# Designing a nanobody against a Moorella MoaD/ThiS family protein

Target sequence: MRIAVRYLGPASSFSNTASDVLEFDRPVSLQQVLDTITARHNYNFTPPAWALLLEGRGVANENWAGILIEADAEITILPHLSGG

Starting nanobody: EVQLQASGGGFVQPGGSLRLSCAASGATGRPYLMGWFRQAPGKEREFVSAIYASDGSTHYYADSVKGRFTISRDNSKNTVYLQMNSLRAEDTATYYCAWVYKLDGGDLRMYWGQGTQVTVSS

In silico complex, binder last:
């Protein structure tokens, strides 16, 4: 199972890369994917500073641990800007 | 629904320039962040540049294109541009625009264009 990760804007500066491909041999939670990114890049992408899109759709902070990824997927990490 | 039309690709010699355009039509929420990605054969799609919709002056570039590419927008035409100067063979890729919208309630939604081919070769 391959998960493509795209780092948009300043996220790419903190990851020191524009993208990753992560491979898992079983379904994983979105939080497990984030923990893998942290281990690989020594930077922890967390709310509220960062937003996350799974298959182009925003994921609420409280849902990260409950979302299971069971097939190839795309994740986008981008800055969360407060209004105003 | 949102539709994104990317254009401006082509063939160019090393050192040359191209200008890509990405026009959005349709409506959902408000534009939040707009940008460009590229994918060379055998590689993953990678971030190139992005610009925020709200202030127009905040922009980001991948290290590989800094100083050579310039992102801009024209809100009256709902269009984002990528000016590519000093092109190199390694810039050869399909370039995709992507727009992130902020929906009512604050949710984000990302849309992709179909891509435009850029080929840099002598």

The site lies largely on the target's strands, where hydrophobic L8, L53 and L78 are accompanied by charged R6 and by loops carrying G56, R57, G58 and L81. The nanobody meets it with both its CDR loops and its framework. Residues are numbered sequentially along each chain, not by an antibody scheme. Every structure and binding effect described here is computed, not measured.

## Variant 1

Are G56->P and M110->L together predicted to strengthen or weaken binding?

Prediction: Strengthen it, making this variant the current lead. In CDR3, leucine keeps methionine's contact with target L53 and its backbone hydrogen bond to target G56, while packing shifts from target T76 to that glycine. The binder's own position 56, in CDR2, makes no lasting contact either way. Leucine may fit better, or proline may stiffen its loop.

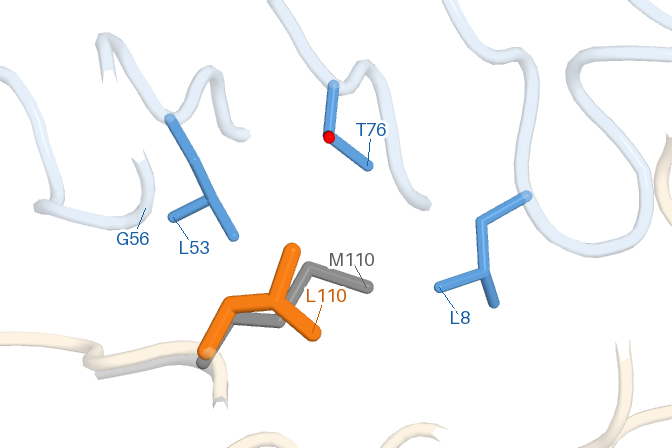
M110->L beside target L8, L53, G56 and T76, with the old side chain gray, the new one orange and target residues blue. The close-ups each come from a single predicted structure, whose polar contacts are dashed; the discussion ignores those that don't recur across predictions.

## Variant 2

Tighter or looser binding after G105->D?

Prediction: Neither, really, so the current lead stays. Neither glycine nor aspartate at this CDR3 position touches the target consistently, which probably leaves the added charge without a partner.

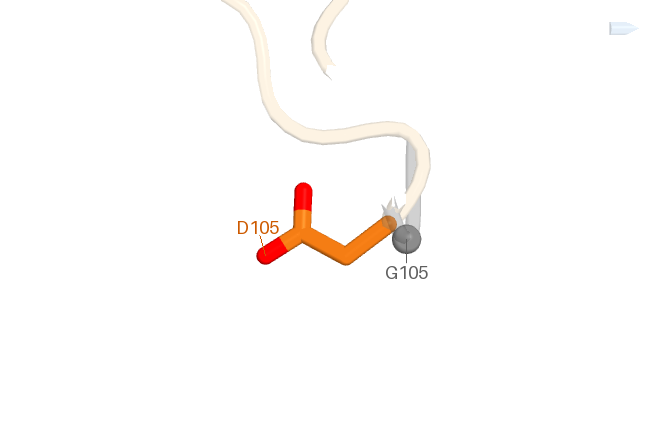
G105->D, with no target residue near enough to draw.

## Variant 3

Can Y32->F, Y52->W and S54->V be regarded as beneficial for engaging the target?

Prediction: No, they are highly detrimental, and no reliable binding arrangement emerges. In the current lead, Y32 rests against target L78 and hydrogen-bonds to the backbone of target L81, Y52 meets target P79 and L81, and S54 grazes the target's tail. Losing the Y32 hydroxyl or crowding position 52 could explain the setback.

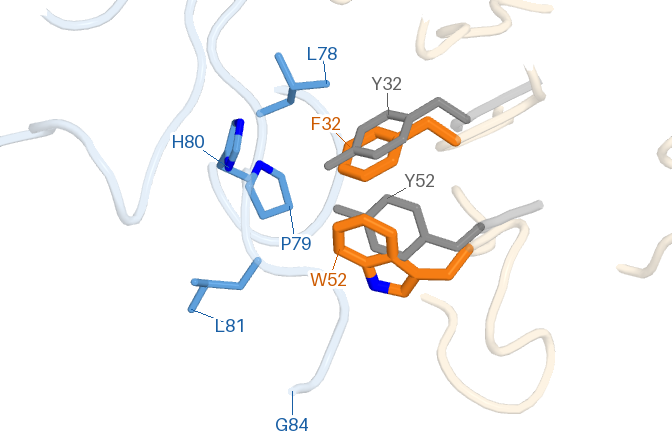
Y32->F and Y52->W near target L78, P79 and L81.

## Variant 4

Suppose L33->G, V100->L and R109->K are introduced. What happens to binding?

Prediction: It probably weakens greatly, and the nanobody cannot be placed with confidence. Glycine removes the side chain covering target L8 and L78, leucine adds bulk where V100 already meets target L78, and lysine retains a positive charge once beside target R57. Disrupted hydrophobic packing is a plausible cause.

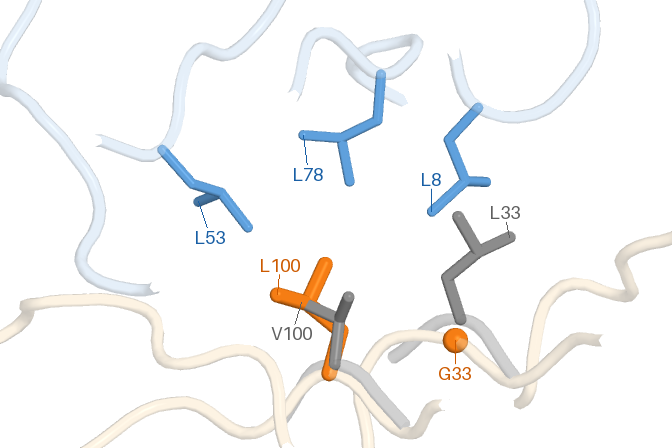
V100->L and L33->G, overlaid on the earlier pose, with target L8, L53 and L78.

## Variant 5

Are L33->I, Y101->F and L103->D predicted to strengthen or weaken binding?

Prediction: Strengthen it, and all three join the current lead. Position 33 in CDR1 keeps target L8 and trades target L78 for P79, while positions 101 and 103 still lack persistent contacts. In the framework, E44 gains a salt bridge to target R6, which W112 stops touching. Binder F47 gains packing against target S12 and a backbone hydrogen bond with target A18. The nanobody may sit more snugly, but no single mutation can take the credit.

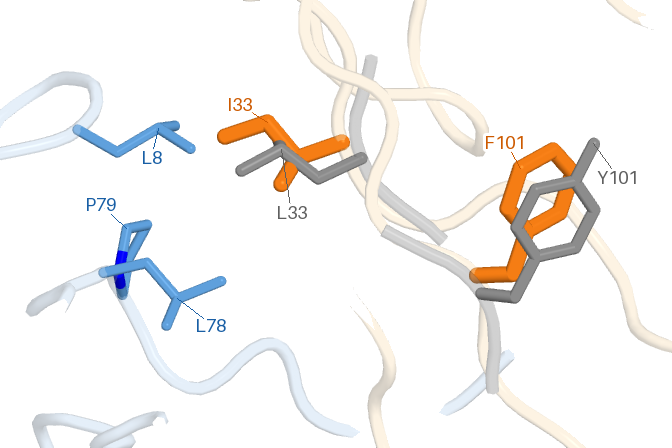
L33->I and Y101->F, with target L8, L78 and P79.

## Variant 6

Tighter or looser binding after A50->Y, V100->L and L110->N?

Prediction: Much looser, with no trustworthy model of the complex. Binder A50 only brushes target L8 and G9, but tyrosine may not fit there. Leucine enlarges the residue facing target L78, and asparagine puts a polar amide where L110 meets target L53. Any of these could contribute.

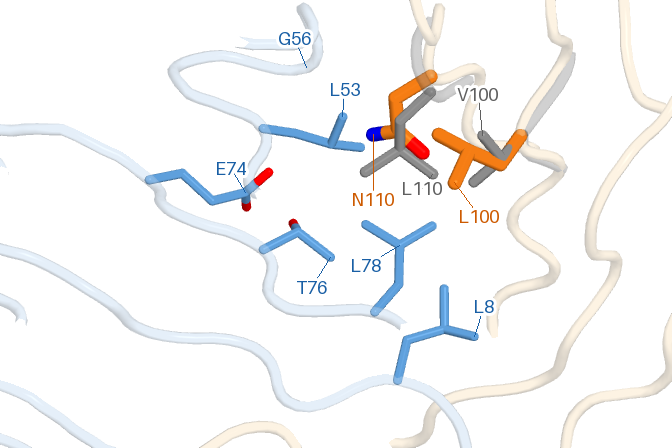
L110->N and V100->L, overlaid on the earlier pose, near target L53, G56, T76 and L78.

## Variant 7

Do Y32->L and R109->G benefit engagement of the target?

Prediction: No, they are strongly detrimental and leave the binding mode uncertain. Leucine cannot supply tyrosine's side-chain hydrogen bond to the backbone of target L81. Glycine removes a like charge near target R57, but also sacrifices packing against it and may loosen CDR3.

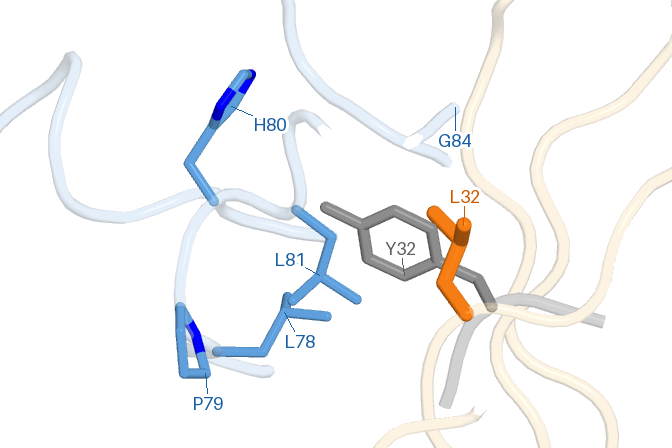
Y32->L near target L78, P79 and L81.

## Variant 8

Suppose the binder receives R30->S, A50->I and L108->F. How does binding respond?

Prediction: It likely weakens sharply, and no convincing pose appears. Serine may be too short to replace R30's hydrogen bond to the backbone of target G84. The other mutations add bulk, at position 50 near target L8 and at 108 against target L53. Their effects cannot be separated.

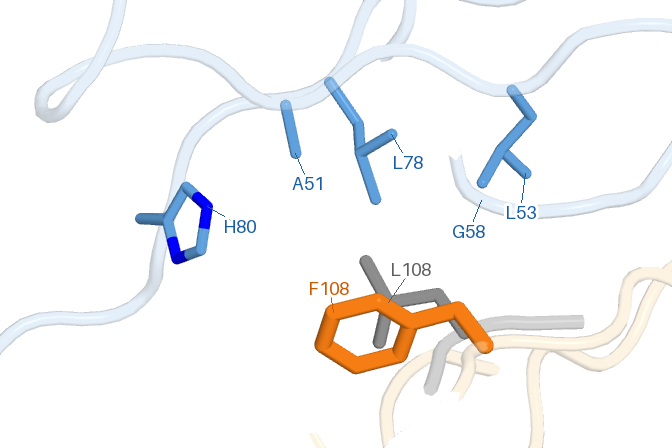
L108->F near target A51, L53 and G58.

## Variant 9

Are I33->Y, K102->Y and L110->G expected to strengthen or weaken binding?

Prediction: Weaken it greatly, leaving the new contacts unknown. Glycine removes the side chain lying against target L53, G56 and T76, while tyrosine at 33 may crowd target L8 and P79. Binder K102 has only a glancing contact with target L81 to lose.

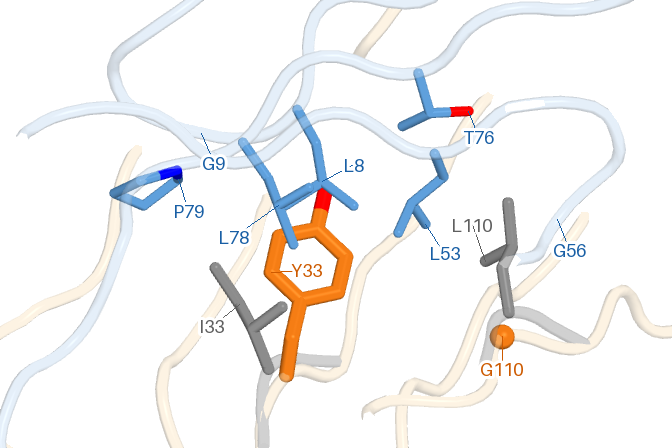
L110->G and I33->Y, overlaid on the earlier pose, near target L8, L53, T76 and P79.

## Variant 10

Tighter or looser binding when G105->D is retried on the updated lead?

Prediction: About the same, and the mutation is not kept. Position 105 again has no regular partner on the target, before or after.

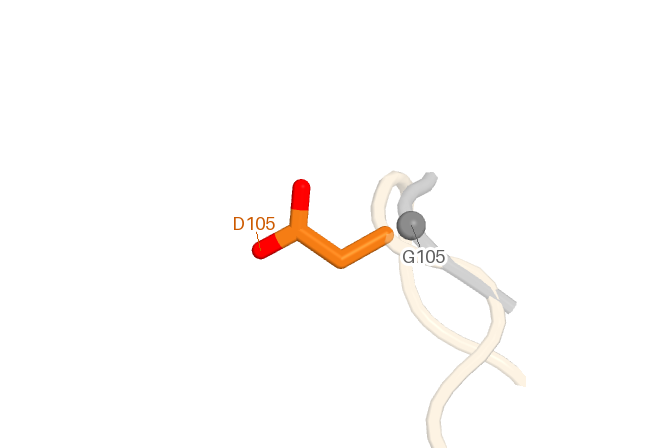
G105->D, with no target residue within drawing range.

## Variant 11

Can R109->S and L110->G be considered beneficial for binding?

Prediction: No, they are very harmful, and the complex has no dependable structure. The original side chains cover target R57, L53, G56 and T76. Any relief of charge repulsion is apparently outweighed by lost packing or greater loop flexibility.

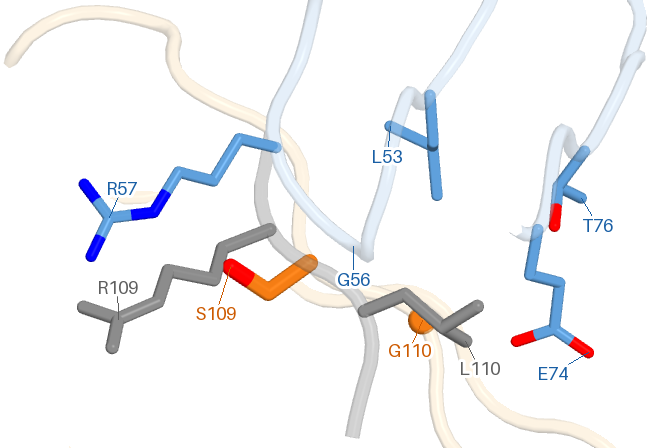
L110->G and R109->S near target L53, G56, R57 and T76.

## Variant 12

Suppose L110->N is introduced alone. What happens to binding?

Prediction: It probably weakens severely, with no credible placement on the target. Asparagine is close to leucine in size, so its polarity likely suits the surface around target L53 and T76 poorly. This mutation could by itself account for variant 6.

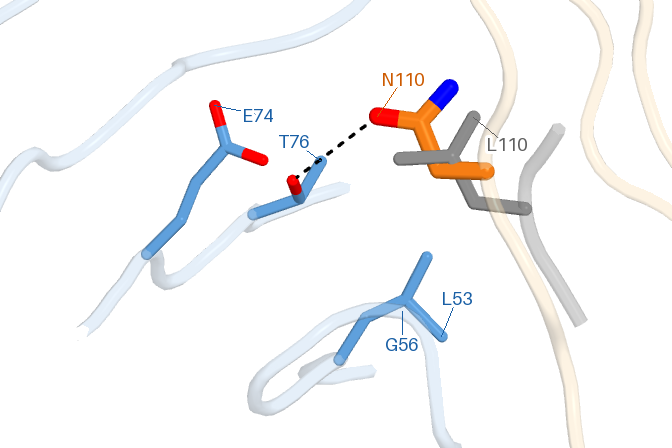
L110->N beside target L53, G56, E74 and T76.

## Variant 13

Are L108->A and L110->S predicted to strengthen or weaken binding?

Prediction: Weaken it greatly, leaving the pose in doubt. Both leucines press against target L53, while their backbones hydrogen-bond to target G58 and G56, respectively. Smaller residues can still form such bonds, but may lack the packing to hold them in place.

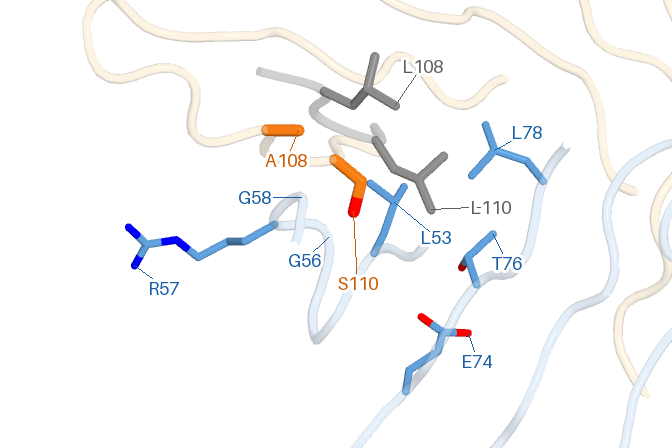
L108->A and L110->S near target L53, G56 and G58.

## Variant 14

Tighter or looser binding after L108->S?

Prediction: Far looser, with no reliable bound model. Small, polar serine presumably cannot cover target L53 as leucine does. This single mutation shows that position 108 matters in its own right.

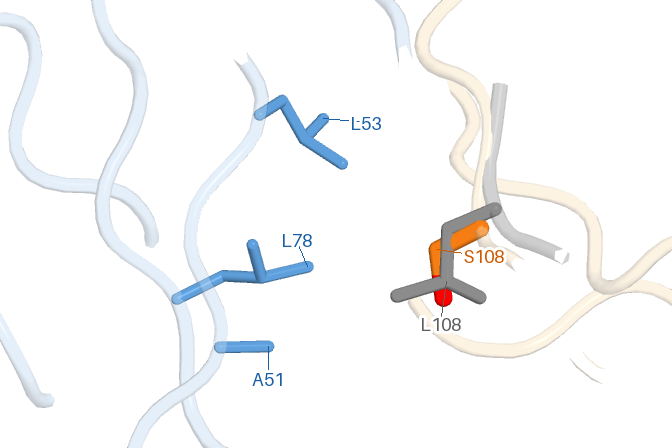
L108->S beside target A51, L53 and L78.

## Variant 15

Are Y32->R and L110->V beneficial for engaging the target?

Prediction: No, they are markedly detrimental, and the interface is unresolved. Arginine brings charge where tyrosine's ring meets hydrophobic target L78 and L81. Valine remains nonpolar but may be too short to span target L53 and T76. Either could be responsible.

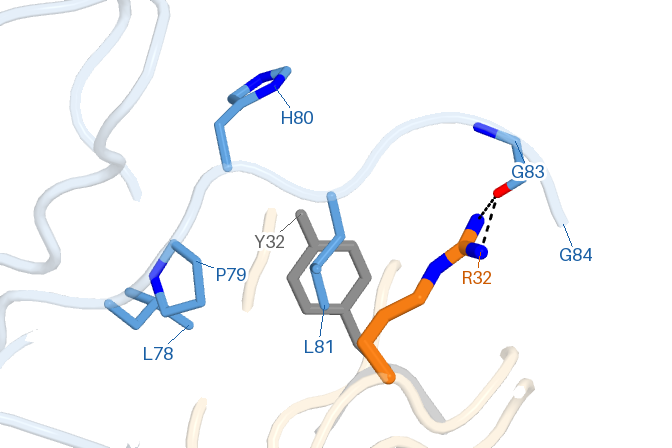
Y32->R near target L78, P79 and L81.

## Variant 16

Suppose Y52->A is introduced. What becomes of binding?

Prediction: It likely improves, and this variant becomes the current lead. The CDR2 tyrosine lies against target P79 and L81, whereas alanine merely skims L81. Meanwhile, binder I33 switches from target P79 to L81. Removing the ring may let the target's tail settle against CDR1, which would also fit the poor showing of tryptophan in variant 3.

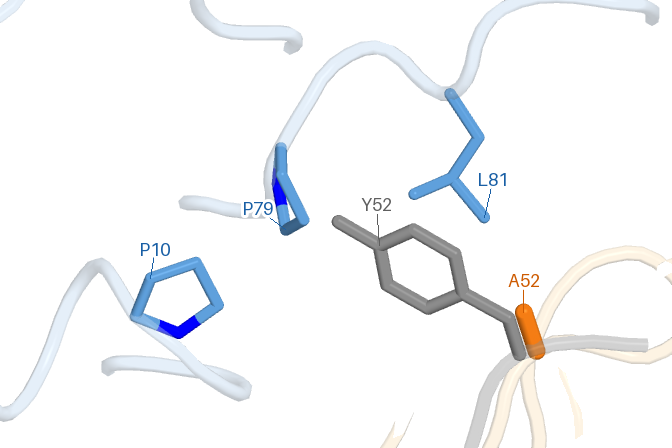
Y52->A beside target P10, P79 and L81.

## Variant 17

Are I33->R, K102->L and L110->I expected to strengthen or weaken binding?

Prediction: Weaken it substantially, with no clear docking arrangement. Arginine probably suits I33's hydrophobic partners, target L8 and L81, poorly, though isoleucine's different branching at 110 may also hurt. Binder K102 has no stable contact to give up.

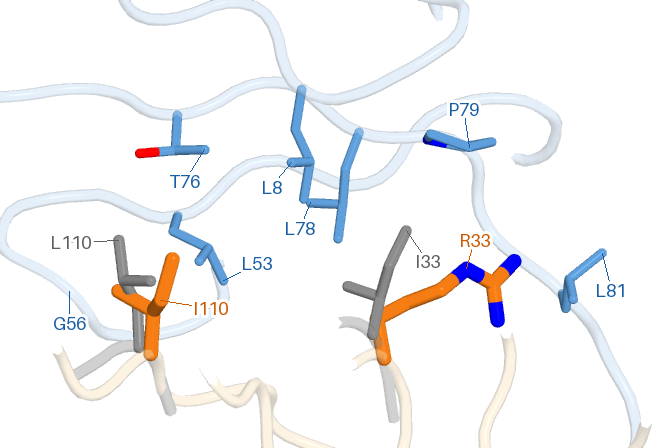
L110->I and I33->R near target L8, L53, T76 and L81.

## Variant 18

Tighter or looser binding after L108->Y?

Prediction: Neither, really, so leucine stays. Tyrosine preserves the contact with target L53 and the backbone bond to target G58, and also reaches target A51 without evident benefit. Since a ring is tolerated, the setback in variant 8 may stem from positions 30 or 50.

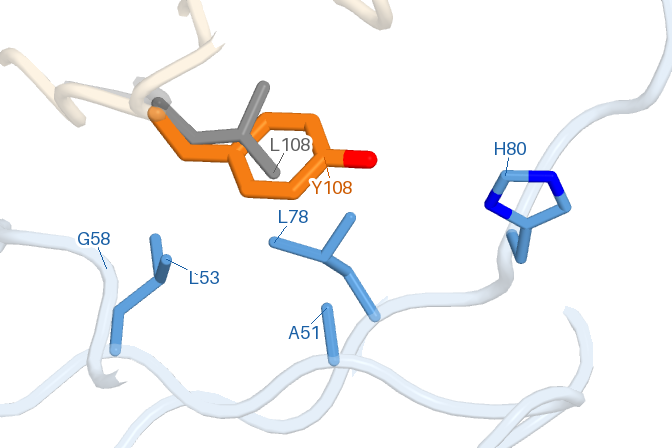
L108->Y beside target A51, L53 and G58.

## What this target wants

The best design is variant 16, carrying L33->I, Y52->A, G56->P, Y101->F, L103->D and M110->L. It is predicted to bind far better than the starting nanobody, with moderate confidence in the modelled interface.

Final sequence: EVQLQASGGGFVQPGGSLRLSCAASGATGRPYIMGWFRQAPGKEREFVSAIAASDPSTHYYADSVKGRFTISRDNSKNTVYLQMNSLRAEDTATYYCAWVFKDDGGDLRLYWGQGTQVTVSS

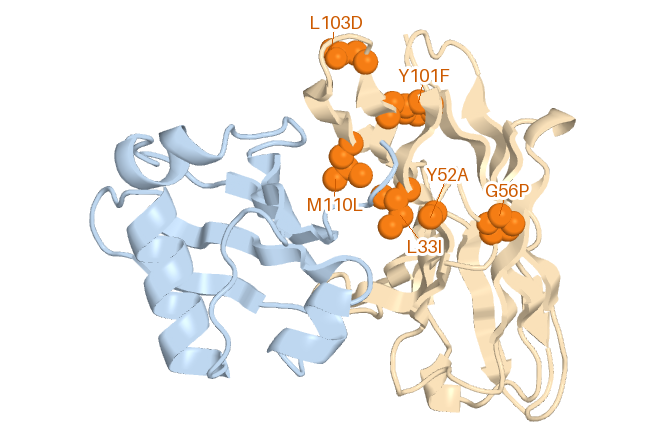
The final complex, with the target pale blue, the binder pale orange and mutated side chains as orange spheres.

The predictions favor a CDR3 that hydrogen-bonds through its backbone to target G56 and G58 while covering target L53, using leucine at binder position 110 and leucine or tyrosine at 108. They also favor a small alanine at 52. Binder Y32, I33 and V100 cover target L8, L78 and L81, although support for these choices comes only from combined mutations.

The framework, never mutated here, supplies the rest of the modelled interface. Aromatic F37, F47 and Y60 lie along the target stretch from R6 to S12, and binder E44 pairs with target R2 and R6.

The clearest things to avoid are serine at binder position 108 and asparagine at 110. More tentatively, the predictions discourage replacing Y32, placing charge at 33, or enlarging positions 50 and 100.